The target is a CdiI C-terminal domain-containing protein from Streptomyces.

Target sequence: MPSKAVGRIRIGEFTETFLMDLSFWTVDDYRRSWDGALRKLEEAENSTSCLIASITDPAASNFISCWPMYRDGEEVYVQNSIIFLDELHERFNPQEPGRYVEARSSVDEDGNRISEWSTSTSQVRRFRASAWGR

Starting binder sequence: MELYEKYKYIFSKLMKKFGKDLINELLKLGFDDLQEFLSFFEEYSKGNKKYNYEEFLKKFPKYIFIAIID

Modelled complex:
């Protein structure tokens, strides 16, 4: 059985290759998580969600890599981030990854710029309808 | 180096947590994307140190493309 799979995300002109660890989640688990995260953006015009890029057993992991998503009306802003599991006040719940995402900011506490890309809610909806047969 | 400047907010956190010298050494391997670095680093931090990036990719199966927003 393969231990990882290679994926690619595209948001407008942004593209990134990532390695999905398969020791904890199957590819189908990732797809279900991603669809759930995208669906969560439809719940409110100002919502926060999170796409998990790779996850291993949270009891044995240093961090989770992810793309936080911030909806503001018809805009969806996407960043690239990590969640340090030993800094959480609860056990990481993979079914609700958006709970661990920081509020949207353009800079961190040290003044470093936080890279960000954007798309629209209509593009997210179109992708969900086409990619997963919905 | 371009990766570092683009994601300095993330590498700053990694340096604070795991050590600046280690992160700087791994950055020399020439990753194109942040998530590729993070995946390699997680394996490296668990003791799997024998692969360069190209060899690391060859050990994993077919590409799975996720076109979320285009």
């Amino acid at each position: 059985m393969p231990s990882k799979a290679v994926g690619r995300i595209r948001i407008g002109e942004f593209t990134e290759t990532f390695l999905m660890d398969l020791s904890f989640w199957t590819v189908d688990d990732y797809r279900r998580s991603w669809d759930g995260a995208l669906r969560k953006l439809e719940e409110a015009e100002n919502s926060t969600s999170c796409l998990i890029a790779s996850i291993t057993d949270p009891a044995a992991s240093n961090f989770i890599s992810c793309w936080p998503m911030y909806r503001d009306g018809e805009e969806v802003y996407v960043q690239n981030s990590i969640i340090f599991l030993d800094e959480l006040h609860e056990r990481f719940n993979p079914q609700e990854p958006g709970r661990y995402v920081e509020a949207r900011s353009s800079v961190d506490e040290d003044g470093n710029r936080i890279s960000e890309w954007s798309t629209s809610t209509s593009q997210v909806r179109r992708f969900r309808a086409s990619a997963w047969g919905r | 180096m371009e990766l570092y400047e683009k994601y300095k907010y993330i590498f700053s956190k990694l340096m604070k947590k795991f050590g600046k010298d280690l992160i700087n050494e791994l950055l020399k391997l020439g990753f194109d994307d942040l998530q590729e670095f993070l995946s390699f680093f997680e394996e490296y931090s668990k003791g799997n140190k024998k692969y360069n990036y190209e060899e690391f990719l060859k050990k994993f199966p077919k590409y799975i493309f996720i076109a979320i927003i285009d």

All structures and binding effects described here are computed predictions, not measurements.

Q: In round 1, the binder changes Glu42 to Gln in helix 4 and Ile69 to Phe in its tail. What happens?

A: The modelled interface improves. Glu42 hydrogen-bonds to target Asn62, whereas Gln42 bonds to the backbone of target Phe63 and rests against that residue. Phe69 gives up isoleucine's backbone bonds to target Arg10 and Ile11 but lies against both, while binder Ile68 gains a backbone bond to Arg10. Either change could be responsible, and both enter the working design.

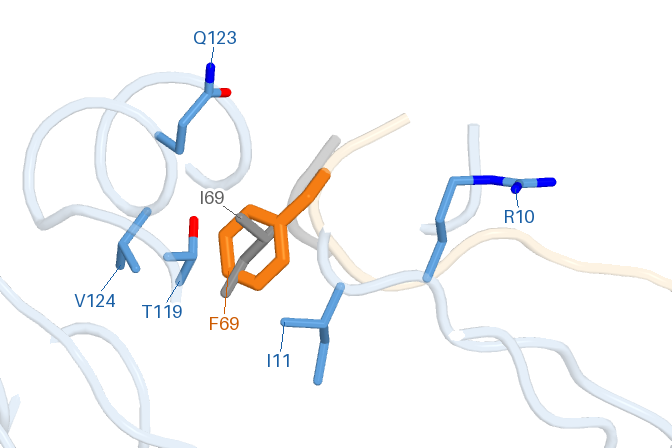
Ile69 to Phe, with the old side chain gray, the new one orange, and target residues including Arg10, Ile11 and Val124 blue. Here and below, any dashes link polar atoms that lie close in one sampled model; a bond that most other predictions lack is treated as absent in the text.

Q: How does round 2 fare, with Tyr9 to Phe in helix 2 and Gln35 to Glu in helix 4?

A: Predicted binding is much weaker. Lacking a hydroxyl, Phe9 loses the hydrogen bond to the backbone of target Asn80. Glu35 loses glutamine's bonds to target Ser65 and Asn80 and brings a negative charge near target Glu16. The binder shifts, plausibly through both lost bonds and repulsion. Neither change is kept.

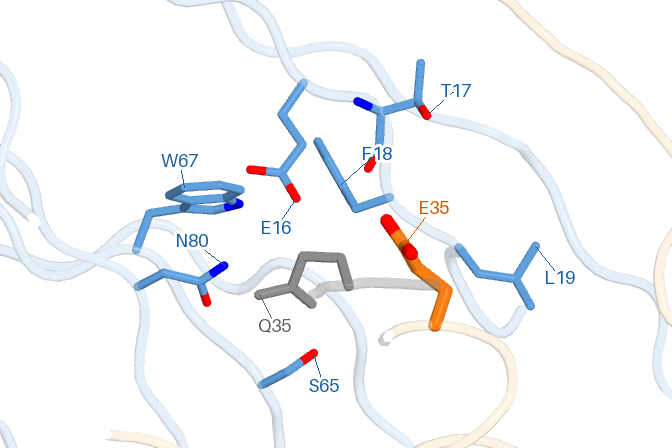
Gln35 to Glu, with target Glu16, Ser65 and Asn80.

Q: Round 3 tries Asp33 to Glu and Ile64 to Met, both in loops. What follows?

A: The modelled interface deteriorates sharply, and both are dropped. Asp33 hydrogen-bonds to the backbone of target Thr17, near Glu16, while Ile64 only grazes target Val6 and Arg8. The variant cannot be placed reliably, so there are no new contacts to explain the loss.

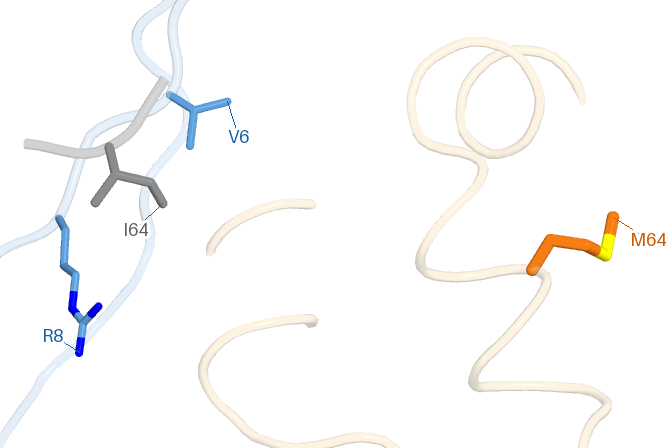
Ile64 to Met, overlaid on the earlier pose beside target Val6 and Arg8.

Q: What does Phe65 to Tyr, in the binder's strand, do in round 4?

A: It weakens predicted binding, so Phe65 stays. Phenylalanine makes only slight contact with target Val6 and Arg8, whereas tyrosine lies against Arg8 and hydrogen-bonds to it. Elsewhere, binder Tyr7 loses its bond to target Asn80, which may offset the local gain.

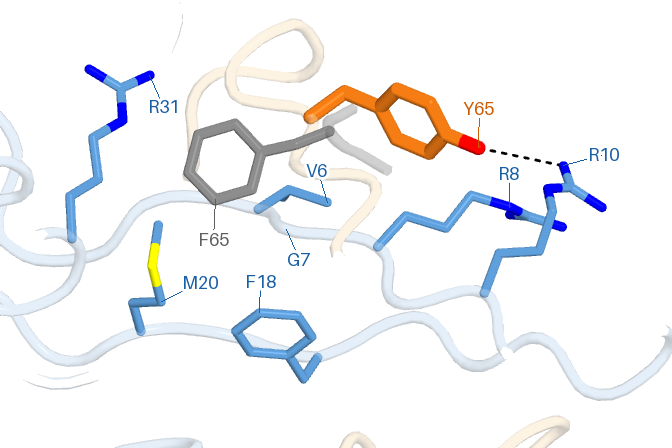
Phe65 to Tyr, near target Val6, Gly7 and Arg8.

Q: Round 5 pairs Phe18 to Gln in helix 2 with Asp70 to Ser at the C-terminus. What is the result?

A: Predicted binding is far weaker, and the pair is discarded. Phe18 rests on target Phe84, while Asp70 has no consistent partner. Losing an aromatic contact is a plausible cost, but the variant has no dependable pose and neither change is tested alone.

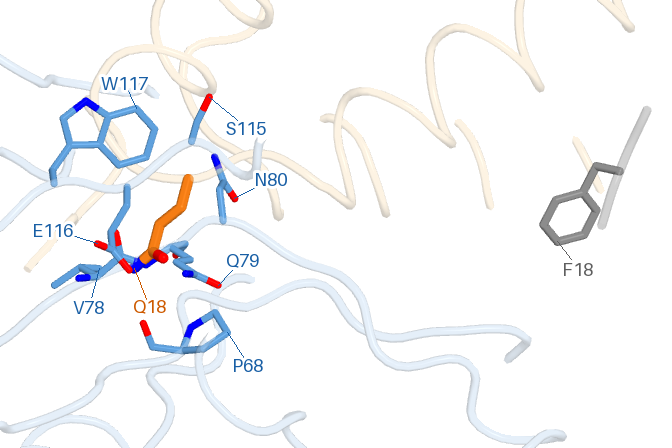
Phe18 to Gln, overlaid on the earlier pose, with target Asn80, Ser115 and Trp117.

Q: What comes of round 6, with Tyr7 to Lys in a loop and Phe41 to Leu in helix 4?

A: The modelled interface deteriorates. Lys7 keeps the hydrogen bond to target Asn80 and adds a salt bridge to Glu16, but loses the ring's packing against Asn80 and Trp117. Its binder neighbour Lys6 also loses contact with target Ser115 and Trp117. Leu41, like phenylalanine, meets target Phe63. The added charge pair apparently cannot cover the losses, and the working design stands.

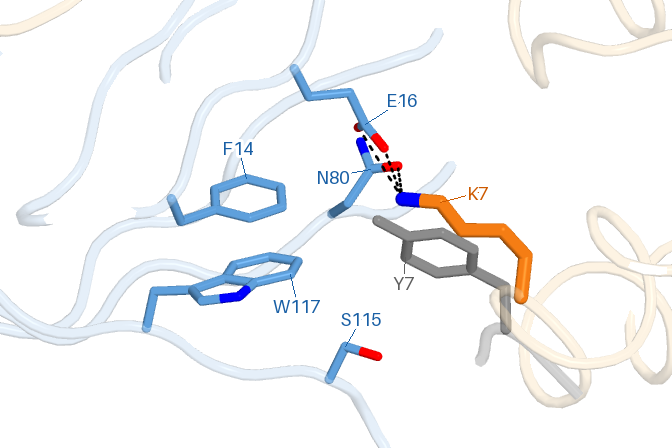
Tyr7 to Lys, among target Glu16, Asn80 and Trp117.

Q: Round 7 changes Lys13 to Trp in helix 2. How does the design respond?

A: Predicted binding becomes much weaker, so Lys13 remains. Lysine lies along target Phe84 and forms a salt bridge with Glu102. Tryptophan removes the charge and adds bulk, either of which might matter, but its placement is too uncertain to tell.

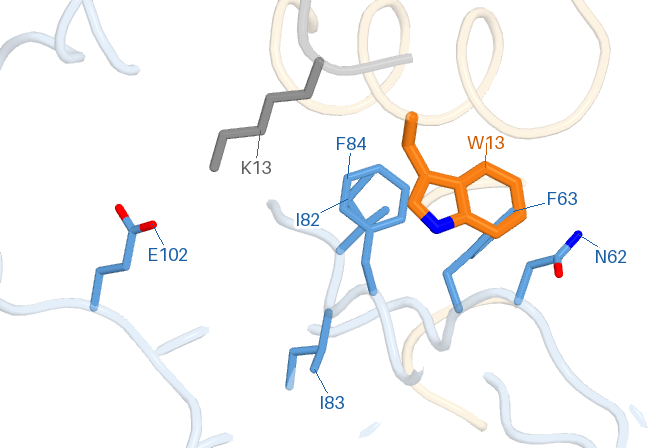
Lys13 to Trp, overlaid on the earlier pose near target Phe84 and Glu102.

Q: What about round 8, with Lys59 to Ser in helix 5 and Ile64 to Val in the following loop?

A: Predicted binding is stronger, and both join the working design. Lys59 has no stable contact, and Ser59 merely brushes target Ser3 and Lys4. Val64, like isoleucine, skims target Val6. Elsewhere, binder Tyr9 and Gln42 gain hydrogen bonds to target Asn80 and the Ser54 backbone, respectively. The benefit may be indirect, since the changed residues' own contacts explain little.

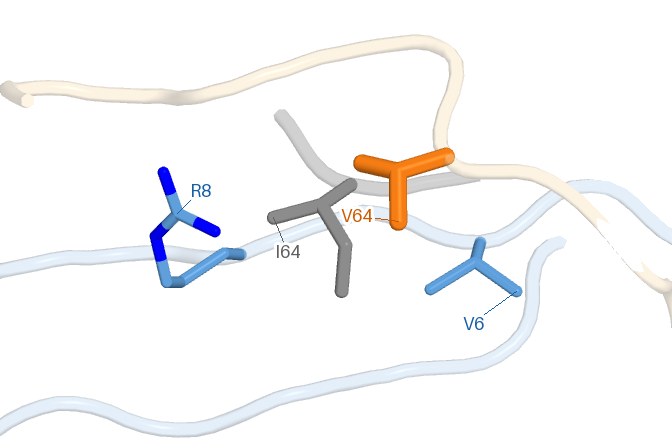
Ile64 to Val, beside target Val6 and Arg8.

Q: Round 9 combines Gln35 to Leu with Ile68 to Glu in the strand. What is the effect?

A: The modelled interface deteriorates, and neither is retained. Leu35 still lies against target Glu16 and Phe18. Ile68 bonds to the backbones of target Arg8 and Arg10 and nestles among Ile9, Phe18, Trp34 and Phe127. Glu68 trades this for contact and a salt bridge with Arg10. A carboxylate probably suits that hydrophobic patch poorly, though Leu35 may contribute.

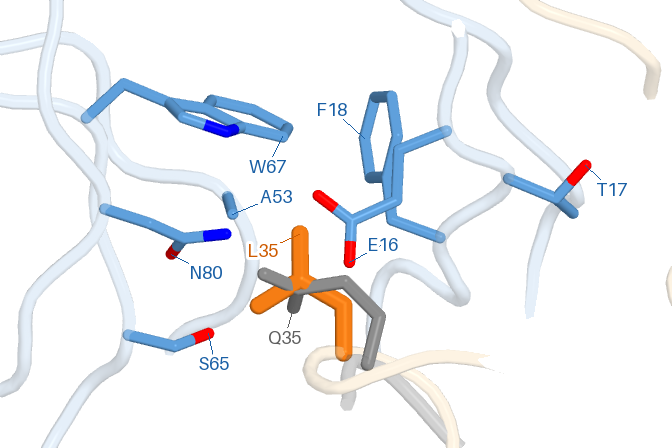
Gln35 to Leu, with target Glu16, Phe18 and Trp67.

Q: In round 10, how does Leu14 to Phe in helix 2 fare?

A: Predicted binding weakens, and Leu14 is kept. The ring preserves leucine's contacts with target Ile82 and Phe84 and also reaches Phe63. However, binder Phe18 leaves target Asn62, and binder Gln42 loses its bond to the target's Ser54 backbone. The extra bulk may unsettle the surrounding fit.

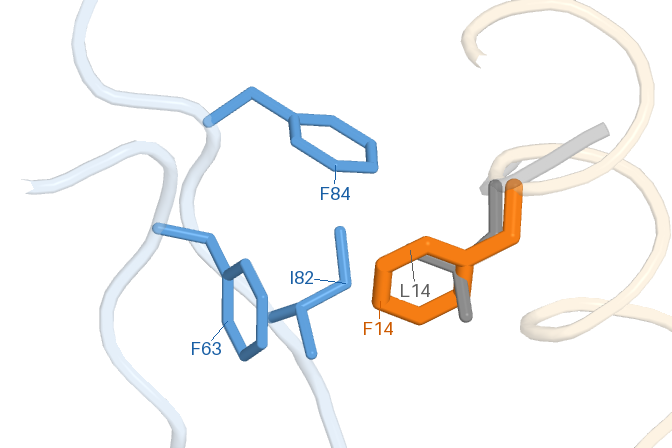
Leu14 to Phe, against target Phe63, Ile82 and Phe84.

Q: Round 11 tries Tyr7 to Ala in the loop before helix 2. What happens?

A: The modelled interface deteriorates greatly, so Tyr7 stays. At this stage it only lightly touches target Phe14, Glu16, Asn80, Ser115 and Trp117, yet alanine leaves no reliable pose. The ring may fill space or support the binder's shape; its contacts alone do not explain so large an effect.

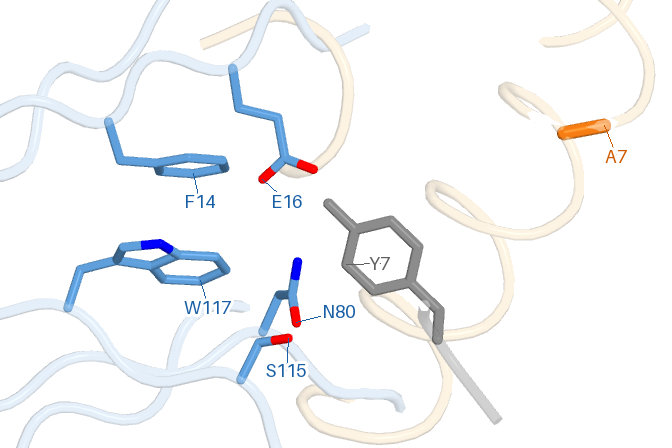
Tyr7 to Ala, overlaid on the earlier pose near target Phe14, Asn80 and Trp117.

Q: What do Lys6 to Tyr in helix 1 and Pro61 to Arg in a loop bring in round 12?

A: They give weaker predicted binding and are set aside. Where Lys6 just grazes target Ser115, Tyr6 bonds to it through its own backbone and rests on Trp117. But Pro61 fits against target Lys4, Ala5 and Val6, while Arg61 scarcely reaches Lys4. Losing proline's fit and rigidity may outweigh the gain.

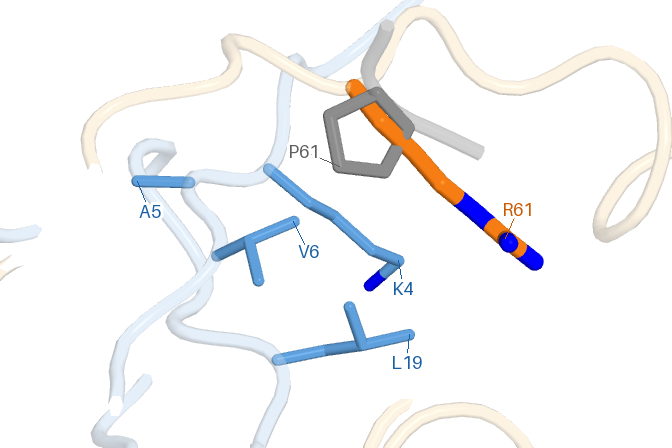
Pro61 to Arg, near target Lys4, Ala5 and Val6.

Q: Round 13 changes Phe60 to Ile, in the loop after helix 5. What is the outcome?

A: The modelled interface improves, and Ile60 enters the working design. Both side chains rest on target Leu19, so the contacts offer no clear explanation. The smaller, branched residue may simply fit better while staying hydrophobic.

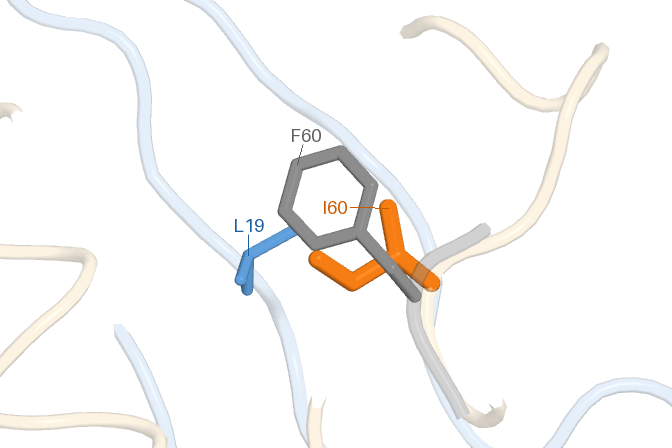
Phe60 to Ile, beside target Leu19.

Q: How does round 14 turn out, with Ser12 to Tyr in helix 2 and Lys46 to Arg in helix 4?

A: Predicted binding is weaker, and neither carries forward. Tyr12 turns serine's faint contacts with target Asp110 and Asn112 into closer packing. Arg46 keeps lysine's hydrogen bond to target Thr56 and also lies against it. Meanwhile, binder Gln35 and Ser39 lose bonds to target Glu16 and Lys4, respectively, suggesting that the larger residues carry a cost elsewhere.

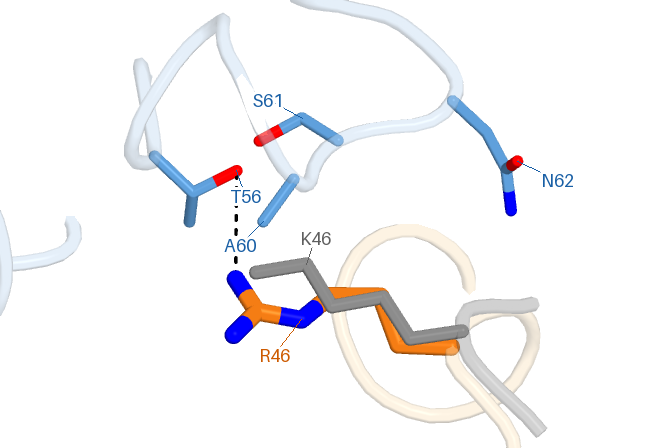
Lys46 to Arg, with target Thr56, Ala60 and Asn62.

Q: Round 15 tests Gln35 to Glu alone. What does it do?

A: The modelled interface deteriorates, so Gln35 remains. Its amide hydrogen-bonds to target Glu16, whereas Glu35 puts a like charge there, despite gaining a bond to target Asn80. Repulsion is a likely cause, and this change is unfavorable even without its partner from round 2.

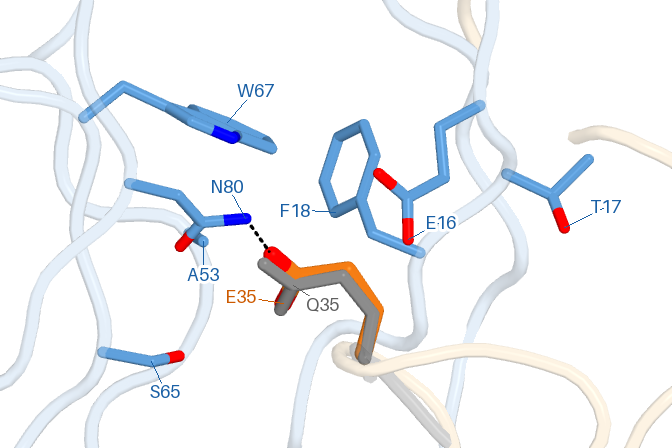
Gln35 to Glu, among target Glu16, Phe18 and Asn80.

Q: What follows Leu14 to Ser in helix 2 and Phe56 to Gln in helix 5, in round 16?

A: Predicted binding is far weaker, and both are dropped. Leu14 sits against target Ile82 and Phe84, and Phe56 against target Lys4 and Leu19. Their polar replacements hardly reach these partners. Lost hydrophobic packing probably explains the result, though each site's share is unknown.

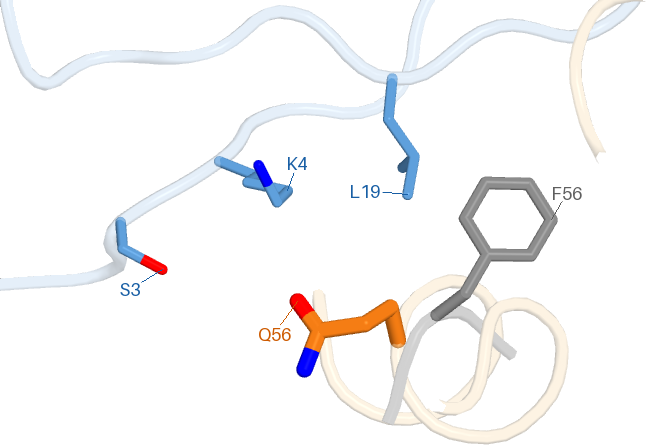
Phe56 to Gln, with the old binder overlaid on the new pose near target Ser3, Lys4 and Leu19.

Q: Round 17 brings Tyr9 to Lys in helix 2 and Gln42 to Asn in helix 4. What results?

A: The modelled interface deteriorates, leaving the working design unchanged. Lys9 exchanges tyrosine's hydrogen bonds to target Asn80 and Ser115 for a salt bridge with Glu102. The shorter Asn42 bonds to target Thr56 but loses glutamine's bonds to Ser54. The hydroxyl, the longer reach, or both may matter.

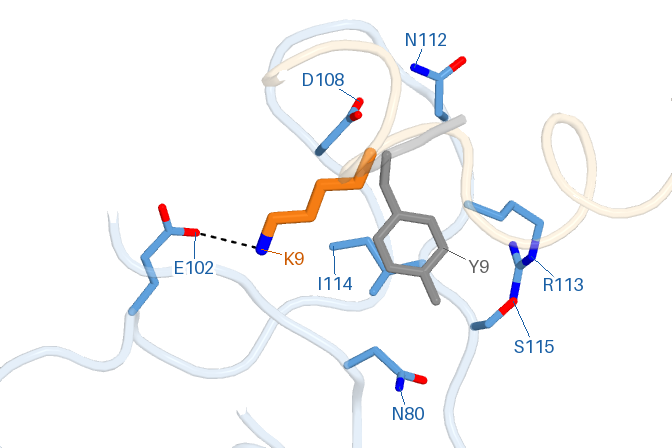
Tyr9 to Lys, with target Asn80, Glu102 and Ser115.

Q: In round 18, what do Gln35 to Arg and Leu38 to Ala, both in helix 4, produce?

A: Predicted binding weakens, and neither is adopted. Arg35 replaces the hydrogen bond to target Glu16 with a salt bridge and bonds to Ser65, Asn80 and the Cys66 backbone. Ala38 loses leucine's packing against target Ile82. That gap may outweigh the new polar contacts, but arginine's own effect is not isolated.

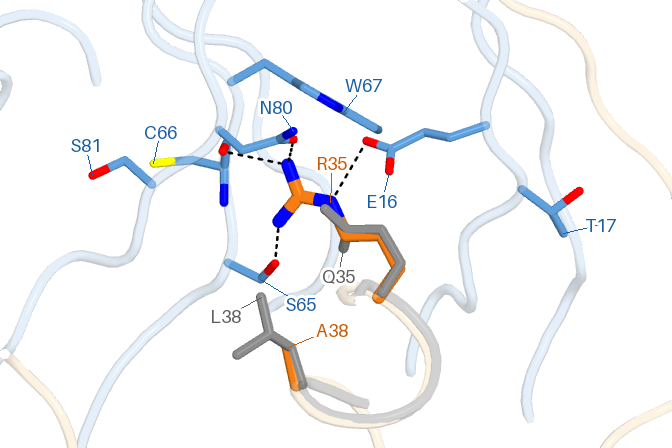
Gln35 to Arg and Leu38 to Ala, with target Glu16, Ser65, Cys66 and Asn80.

The best design overall is the one from round 13, with far stronger predicted binding than the start. It carries Glu42 to Gln, Lys59 to Ser, Phe60 to Ile, Ile64 to Val and Ile69 to Phe.

Final binder sequence: MELYEKYKYIFSKLMKKFGKDLINELLKLGFDDLQEFLSFFQEYSKGNKKYNYEEFLKSIPKYVFIAIFD

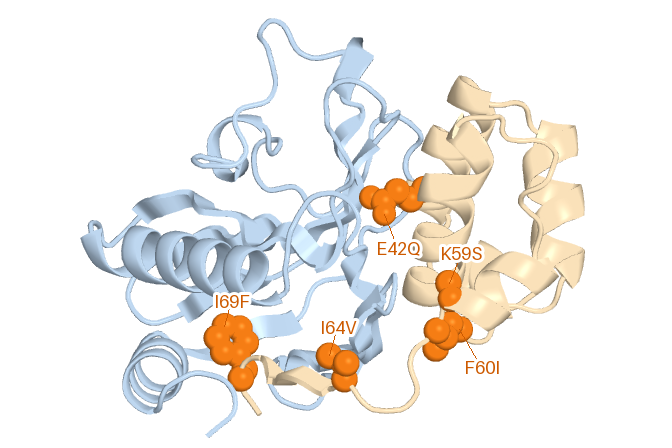
The final complex, with the target pale blue, the binder pale orange, and side chains that differ from the start as orange spheres.

The predictions favor a binder that covers three hydrophobic areas. Binder Ile10, Leu14, Leu38 and Phe41 meet the patch formed by target Phe63, Ile82 and Phe84. Binder Phe56 and Ile60 cover target Leu19, with the binder's Pro61 alongside. Finally, the binder's strand pairs with the backbone of target Val6, Arg8 and Arg10, setting binder Ile66, Ile68 and Phe69 against the surface around target Ile9, Trp34 and Phe127. Fit appears to count for more than size: leucine is preferred to phenylalanine at binder position 14, as is isoleucine at 60.

Around these areas, the favored binder keeps tyrosine at 7, another at 9 for bonding to target Asn80 and Ser115, and neutral glutamines at 35 and 42 for target Glu16 and Ser54. Its Lys13 lies along target Phe84, while its Lys16 and Lys17 pair with acidic target residues.

The predictions argue against an acid at binder position 35, tryptophan at 13, alanine at 7 and tyrosine at 65. Paired changes also suggest avoiding small or polar replacements for the hydrophobic anchors. A new salt bridge or hydrogen bond is best judged against the packing and bonds lost across the whole modelled interface.